Client: Which surface of the target does this nanobody cover? The target is an IraD/Gp25-like domain-containing protein from Desulfurobacterium indicum.

Target sequence: MVEGIEDLRQRVRIVLETPKGFDPHRPEFGSNIWQWLDRPFTEAMPNVIAEAYEAIERWITDFKVSQIKVEEANENGRFFFSIRGIWNGEAVEVEV

Starting nanobody: EVQLVESGGGLVQAGGSLRLSCVASGITISDKRMAWYRQPPGNERDWVATIVRDFVIYADSVKGRFTVSRDNAKNTLYLQMNSLEPEDTATYYCWDYYNNIWGQGTLVTVSS

Here is the predicted structure of the unmutated complex.
């Protein structure tokens, strides 16, 4: 059983890693972060952050995001995020 | 038809302030992803800031000096620029992500 902050982390990871349109029951679920994988990081960075913010705000409504940092995608095409915000009235930081 | 019109540019001394406006027509910009970019003379267009809803992301070079806001009643995006430096000299553009529409730009010149 996944509880507390780890449950939040997993929900954030799922919404950011799922391309929109991948779930036929929820075609709007997910993010369009994948569209930026082939772009230079300086061009991609603000848009990846905006995609992440929009996805979390829409689908993880118990998490009020205040800051997102992102690092350049690794060799497997995965961006790493550090996301700060308020969850259940407490300041938290999740890494996905 | 969607249009974005920037204004407020001009000549200012280093350390000064300017407020740029981007008036939108043909769309409502509230809650939408909008951005400010700038193009220094002879250089490529650089990202300055992005706003989505109330969340704002700033380039490191302007963080703490520039502030983005929007006035929904006037359908206008603002860029408040404080503590201006000569390297801030550029033509400033607003950008509507959804329609991929740019304004014509407004020139800011910062003299030393």

Consultant: It covers a mostly helical face, where glutamates lie beside hydrophobic side chains. Binder Arg33 in CDR1 hydrogen-bonds to target Asn47 and forms salt bridges with Glu51 and Glu54, while binder Arg53 in CDR2 pairs with target Glu57. Binder Trp47, Val52, Phe55 and Ile57 supply packing. Numbering runs sequentially along each chain, not by an antibody scheme. All structures and effects on binding here are computed, not measured.

Client: Taking that as the working design, what happens on changing binder Arg33 to Asn and Phe55 to Asn?

Consultant: The variant ranks far worse, with no reliable pose. Asparagine lacks arginine's charge and reach, and it would replace the CDR2 ring lying against target Tyr53, Ser66, Gln67 and Ile68. Either loss could matter.

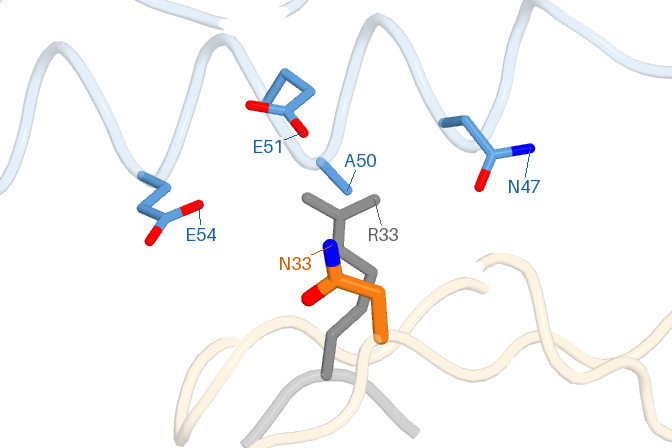
Arg33 to Asn near target Asn47, Glu51 and Glu54, with the old side chain gray, the new one orange and target residues blue. These views use one predicted model apiece and draw its polar contacts as dashes; the text follows the consensus of the predictions, so the two can differ.

Client: What about Asp31 to Gly, Arg33 to Trp and Ile57 to Leu?

Consultant: The modelled interaction gets much weaker. Trp33 rests on target Asn47, Ala50 and Glu51 but makes no salt bridges, a plausible cost. In CDR2, Leu57 keeps target Ile49 and loses Ala50. Neither residue at CDR1 position 31 makes a lasting contact.

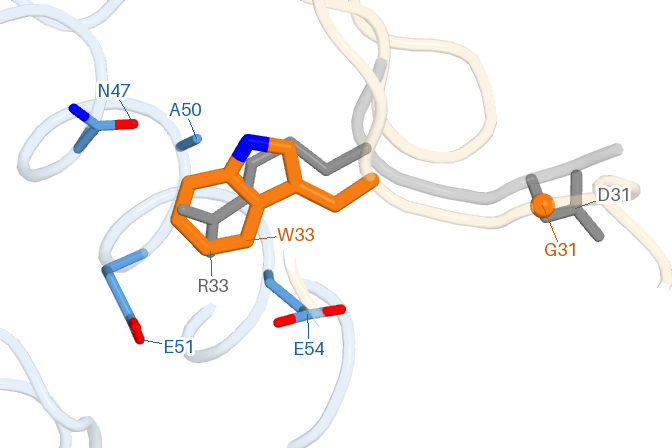
Arg33 to Trp and Asp31 to Gly, with target Asn47, Ala50, Glu51 and Glu54.

Client: Arg33 to Leu, Phe55 to Tyr and Tyr97 to Arg?

Consultant: This ranks far worse, and its placement is uncertain. Tyr97 in CDR3 only grazed the target, and Tyr55 retains a ring, so I suspect the lost salt bridges at 33, though nothing isolates them.

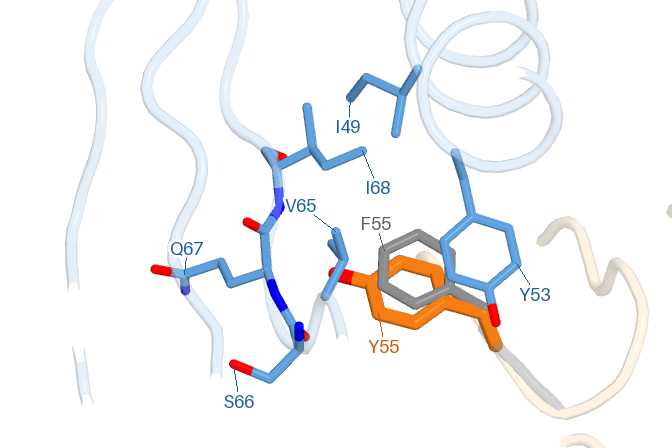
Phe55 to Tyr, overlaid on the earlier pose near target Tyr53, Ser66, Gln67 and Ile68.

Client: Val56 to Thr, Ile57 to Leu and Tyr97 to Lys?

Consultant: The ranking is essentially unchanged, so the working design stays. CDR2 position 56 has no regular contact, Leu57 trades target Ala50 for Pro46, and Lys97 only brushes Glu51. One hydrophobic contact seems to stand in for another.

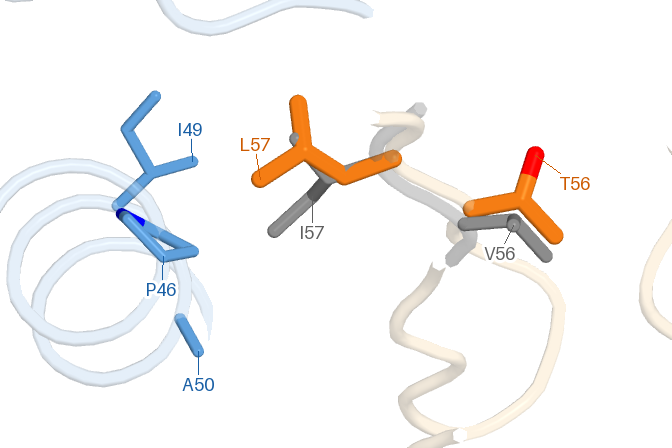
Ile57 to Leu and Val56 to Thr, with target Pro46, Ile49 and Ala50.

Client: And Ile57 to Gly with Tyr97 to Ile?

Consultant: It ranks worse. Glycine gives up the packing on target Ile49 and Ala50, and the binder shifts. Ile97 and framework Tyr37 reach target Pro46, but binder Arg53 stops packing on Glu57. The gains apparently fail to cover the losses.

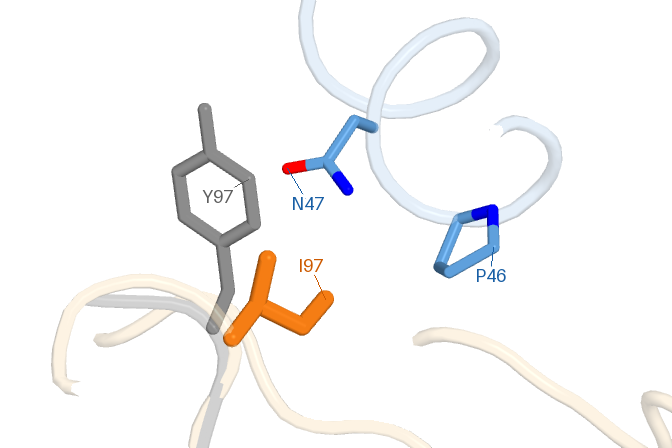
Tyr97 to Ile near target Pro46 and Asn47, with the old binder overlaid on the new pose.

Client: Suppose we change Arg33 to Ile and Arg53 to Gly.

Consultant: The modelled interaction becomes far weaker, and no dependable pose emerges. Both charged partners for target Glu51, Glu54 and Glu57 disappear, probably with too little packing in return.

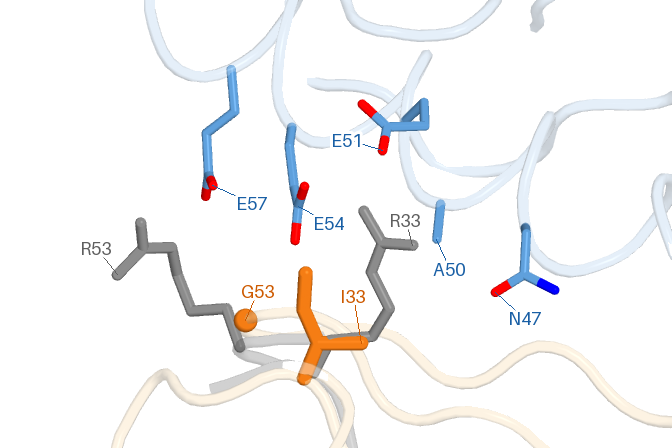
Arg33 to Ile and Arg53 to Gly, overlaid on the earlier pose near target Glu51, Glu54 and Glu57.

Client: Arg33 to Ile, Arg53 to Gln and Ile57 to Met?

Consultant: That also ranks far worse, without a settled pose. Glutamine can hydrogen-bond but cannot form a salt bridge, and neither it nor the flexible methionine rescues a binder carrying Ile33.

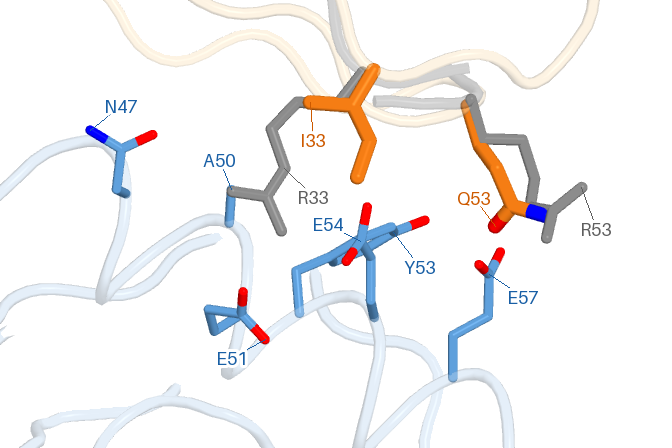
Arg33 to Ile and Arg53 to Gln, overlaid on the earlier pose near target Glu51, Glu54 and Glu57.

Client: What about Arg33 to Lys and Arg53 to Leu?

Consultant: The modelled interaction gets stronger, and this becomes the working design. Lys33 preserves the salt bridges to target Glu51 and Glu54. Leu53 gives up the one to Glu57 but packs against that residue and target Tyr53, suggesting this spot suits a hydrophobic side chain. In CDR3, Trp95 gains target Asn47 and Tyr97 hydrogen-bonds to target Trp36. The two changes share the credit.

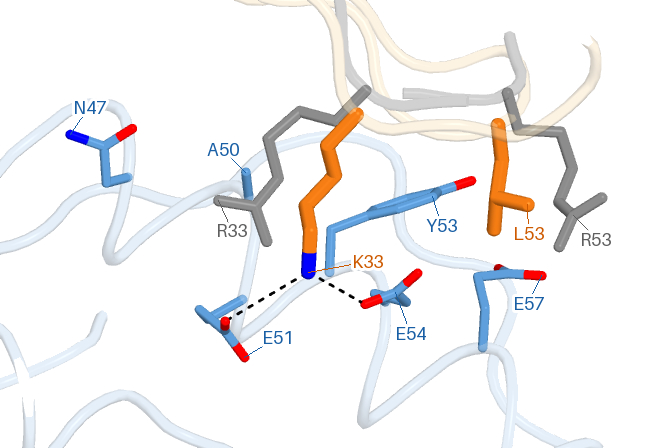
Arg33 to Lys and Arg53 to Leu, with target Glu51, Tyr53, Glu54 and Glu57.

Client: From there, Lys33 to Arg and Ile57 to Leu?

Consultant: The variant ranks worse. Both salt bridges survive and Leu57 adds target Pro46, but binder Tyr97 switches its hydrogen bond from target Trp36 to Gln35 and loses packing on Asn47 and Glu51. The bulkier arginine may displace it.

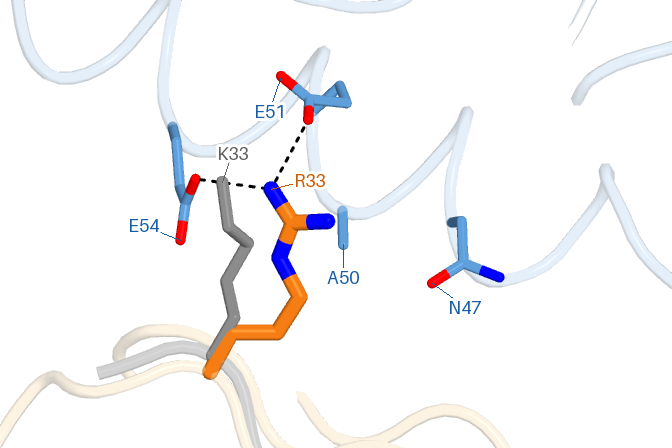
Lys33 to Arg, with target Asn47, Ala50, Glu51 and Glu54.

Client: Leu53 to Val and Trp95 to Asn?

Consultant: The ranking drops steeply, and the pose is unreliable. Valine may be too short to span target Tyr53 and Glu57, while asparagine removes the large ring that lay against target Asn47.

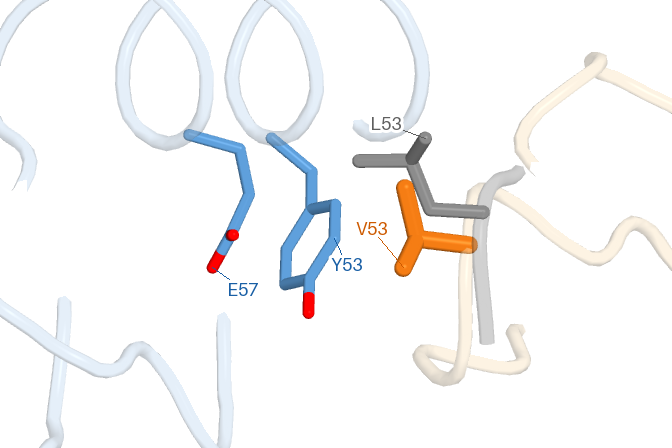
Leu53 to Val, with target Tyr53 and Glu57.

Client: How about Val52 to Ala and Tyr97 to Met?

Consultant: It ranks far worse, with no trustworthy placement. Alanine would offer less surface to target Ala50, Tyr53 and Glu54, and methionine cannot reproduce the tyrosine's hydrogen bonds to target Trp36 and Glu51.

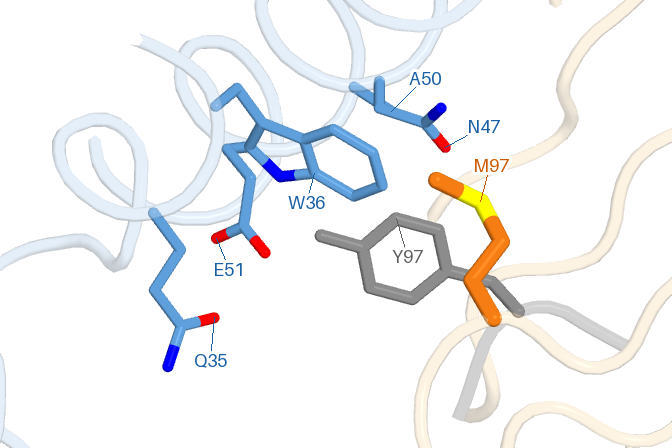
Tyr97 to Met, with target Trp36, Asn47 and Glu51.

Client: Leu53 to Asn and Trp95 to His?

Consultant: A much weaker modelled interaction follows, again without a clear pose. Asparagine is about leucine's size but polar, and histidine is smaller than tryptophan, so both sites probably lose packing.

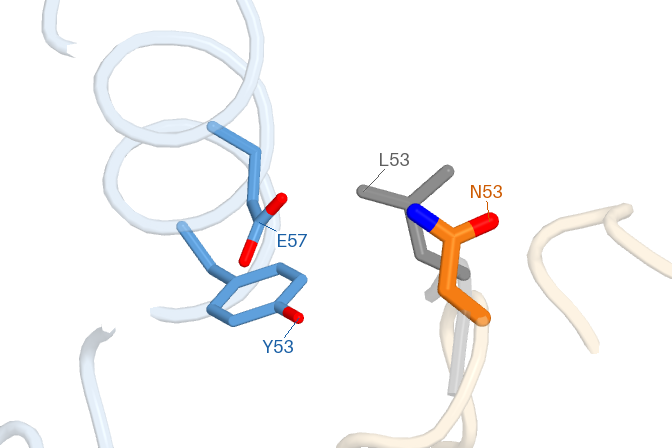
Leu53 to Asn, with target Tyr53 and Glu57.

Client: Val52 to Ile, Phe55 to Trp and Tyr97 to Thr?

Consultant: This ranks far worse, and the binder finds no convincing position. The larger CDR2 side chains may crowd target Tyr53, while threonine may fall short of the tyrosine's hydrogen-bond partners.

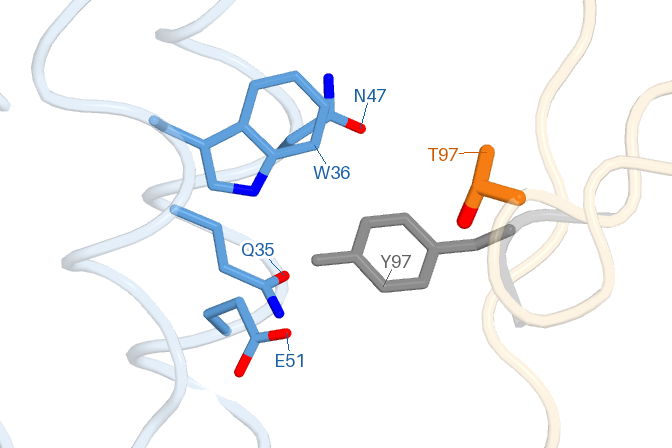
Tyr97 to Thr, overlaid on the earlier pose near target Trp36, Asn47 and Glu51.

Client: And Ile57 to Leu with Asn99 to Asp?

Consultant: The modelled interaction weakens greatly, which the contacts don't explain. Leu57 still meets target Ile49, and CDR3 position 99 makes no lasting contact either way. Extra negative charge facing an acidic target is one possible cause.

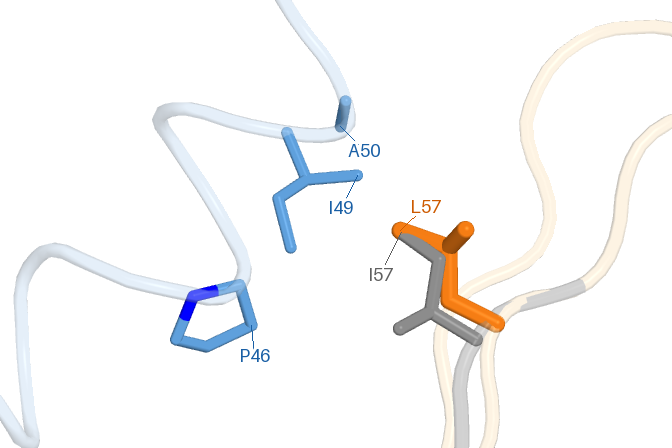
Ile57 to Leu, with target Pro46, Ile49 and Ala50.

Client: What about Lys33 to Phe, Phe55 to Leu and Tyr97 to Asn?

Consultant: It ranks better and becomes the working design. The pose shifts, and Phe33 lies against target Trp36, Ala50, Glu51 and Glu54, replacing salt bridges with broad packing. Leu55 sits on target Ala50 and Tyr53, and Asn97 hydrogen-bonds to Glu51. Binder Asp31 and Tyr37 gain hydrogen bonds to target Arg58 and Glu43, respectively. The smaller residue at 97 may make room for the ring, but no change is tested alone.

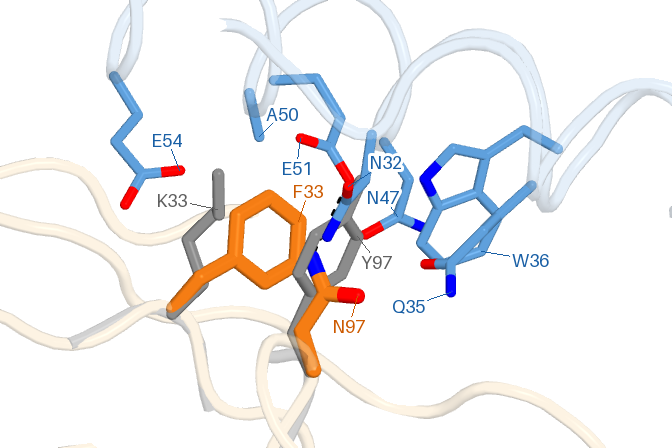
Lys33 to Phe and Tyr97 to Asn near target Trp36, Ala50, Glu51 and Glu54, with the old binder overlaid on the new pose.

Client: From that design, Lys32 to Ile and Leu53 to Pro?

Consultant: The variant ranks far worse and has no reliable pose. Lys32 in CDR1 only skimmed target Arg58, whereas Leu53 covered target Tyr53, Glu54 and Glu57. Proline could reduce that packing and distort CDR2.

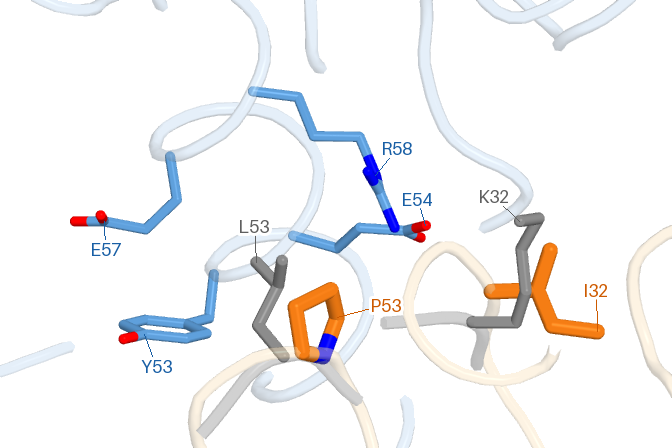
Leu53 to Pro and Lys32 to Ile, overlaid on the earlier pose near target Tyr53, Glu54, Glu57 and Arg58.

Client: Leu53 to Gly, Asn97 to Lys and Tyr98 to Glu?

Consultant: The modelled interaction gets weaker. Lys97 forms salt bridges with target Glu51 and Glu54 but comes close to the like-charged Lys20. Gly53 loses its contacts, and Glu98 in CDR3 gives up the tyrosine's packing on target Lys20 and Glu28. The new charge pairs apparently cannot compensate.

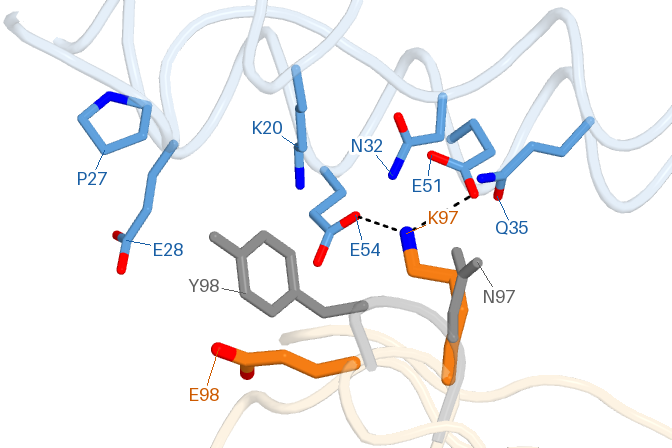
Asn97 to Lys and Tyr98 to Glu, with target Lys20, Glu28, Glu51 and Glu54.

Client: Lys32 to Pro, Phe33 to Leu and Val52 to Ile?

Consultant: That ranks far worse, with the pose in doubt. Leucine lacks the flat ring that reached target Trp36, proline may bend CDR1, and isoleucine adds bulk beside target Glu54. Any could contribute.

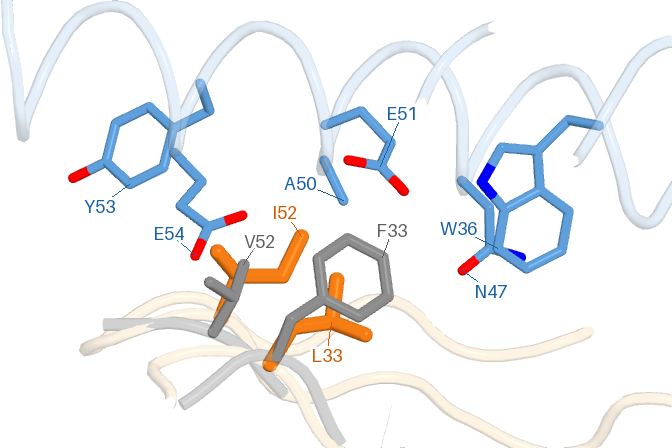
Phe33 to Leu and Val52 to Ile, overlaid on the earlier pose near target Trp36, Ala50, Glu51 and Glu54.

Client: Asp31 to Lys and Phe33 to Leu?

Consultant: The modelled interaction is far weaker, and no firm pose appears. Besides the loss of the ring, the aspartate's salt bridge with target Arg58 is gone, and lysine would likely repel that residue.

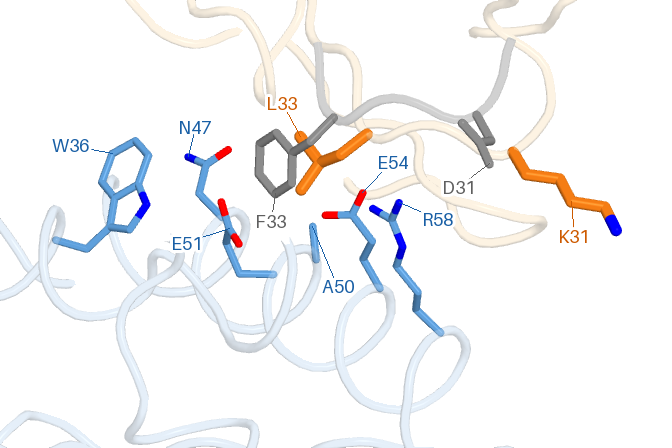
Phe33 to Leu and Asp31 to Lys, with target Trp36, Glu51, Glu54 and Arg58.

Client: Which design comes out best overall?

Consultant: The one carrying Arg33 to Phe, Arg53 to Leu, Phe55 to Leu and Tyr97 to Asn. It ranks far better than the start, with a confidently predicted interface.

Its sequence: EVQLVESGGGLVQAGGSLRLSCVASGITISDKFMAWYRQPPGNERDWVATIVLDLVIYADSVKGRFTVSRDNAKNTLYLQMNSLEPEDTATYYCWDNYNNIWGQGTLVTVSS

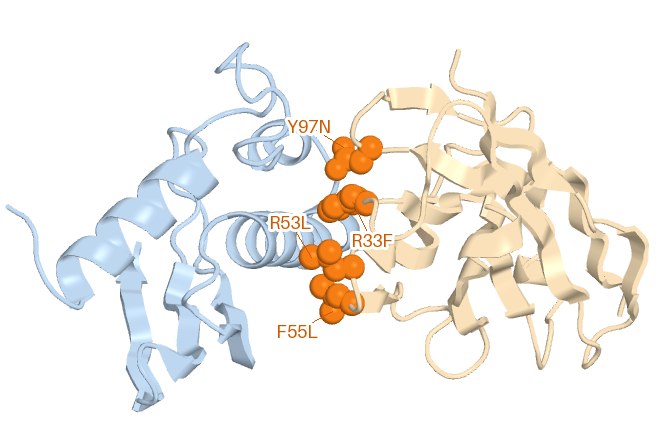
The final complex, with the target pale blue, the binder pale orange and side chains that differ from the start as orange spheres.

Client: So what does this target want from a binder?

Consultant: The predictions favor close packing along its helical face, despite the glutamates. At binder position 33, they favor phenylalanine against target Trp36 and Ala50, in company with Leu55 and Asn97; lysine bridging target Glu51 and Glu54 suits the earlier pose. Leucines at binder 53 and 55 cover target Tyr53, with Val52 and Ile57 packing nearby. Binder Trp47, Trp95 and Tyr98 add aromatic surface. Polar partners complete the fit: binder Asp31 with target Arg58, Tyr37 with Glu43, Thr50 with Asn47, Asp54 with Tyr53, and Asn97 with Glu51.

Since the changes come in groups, the cautions are inferences. The predictions disfavor leucine, isoleucine or asparagine at binder 33, small or neutral polar residues at 53, shrinking Trp95, proline at 32 or 53, and a positive charge facing target Arg58.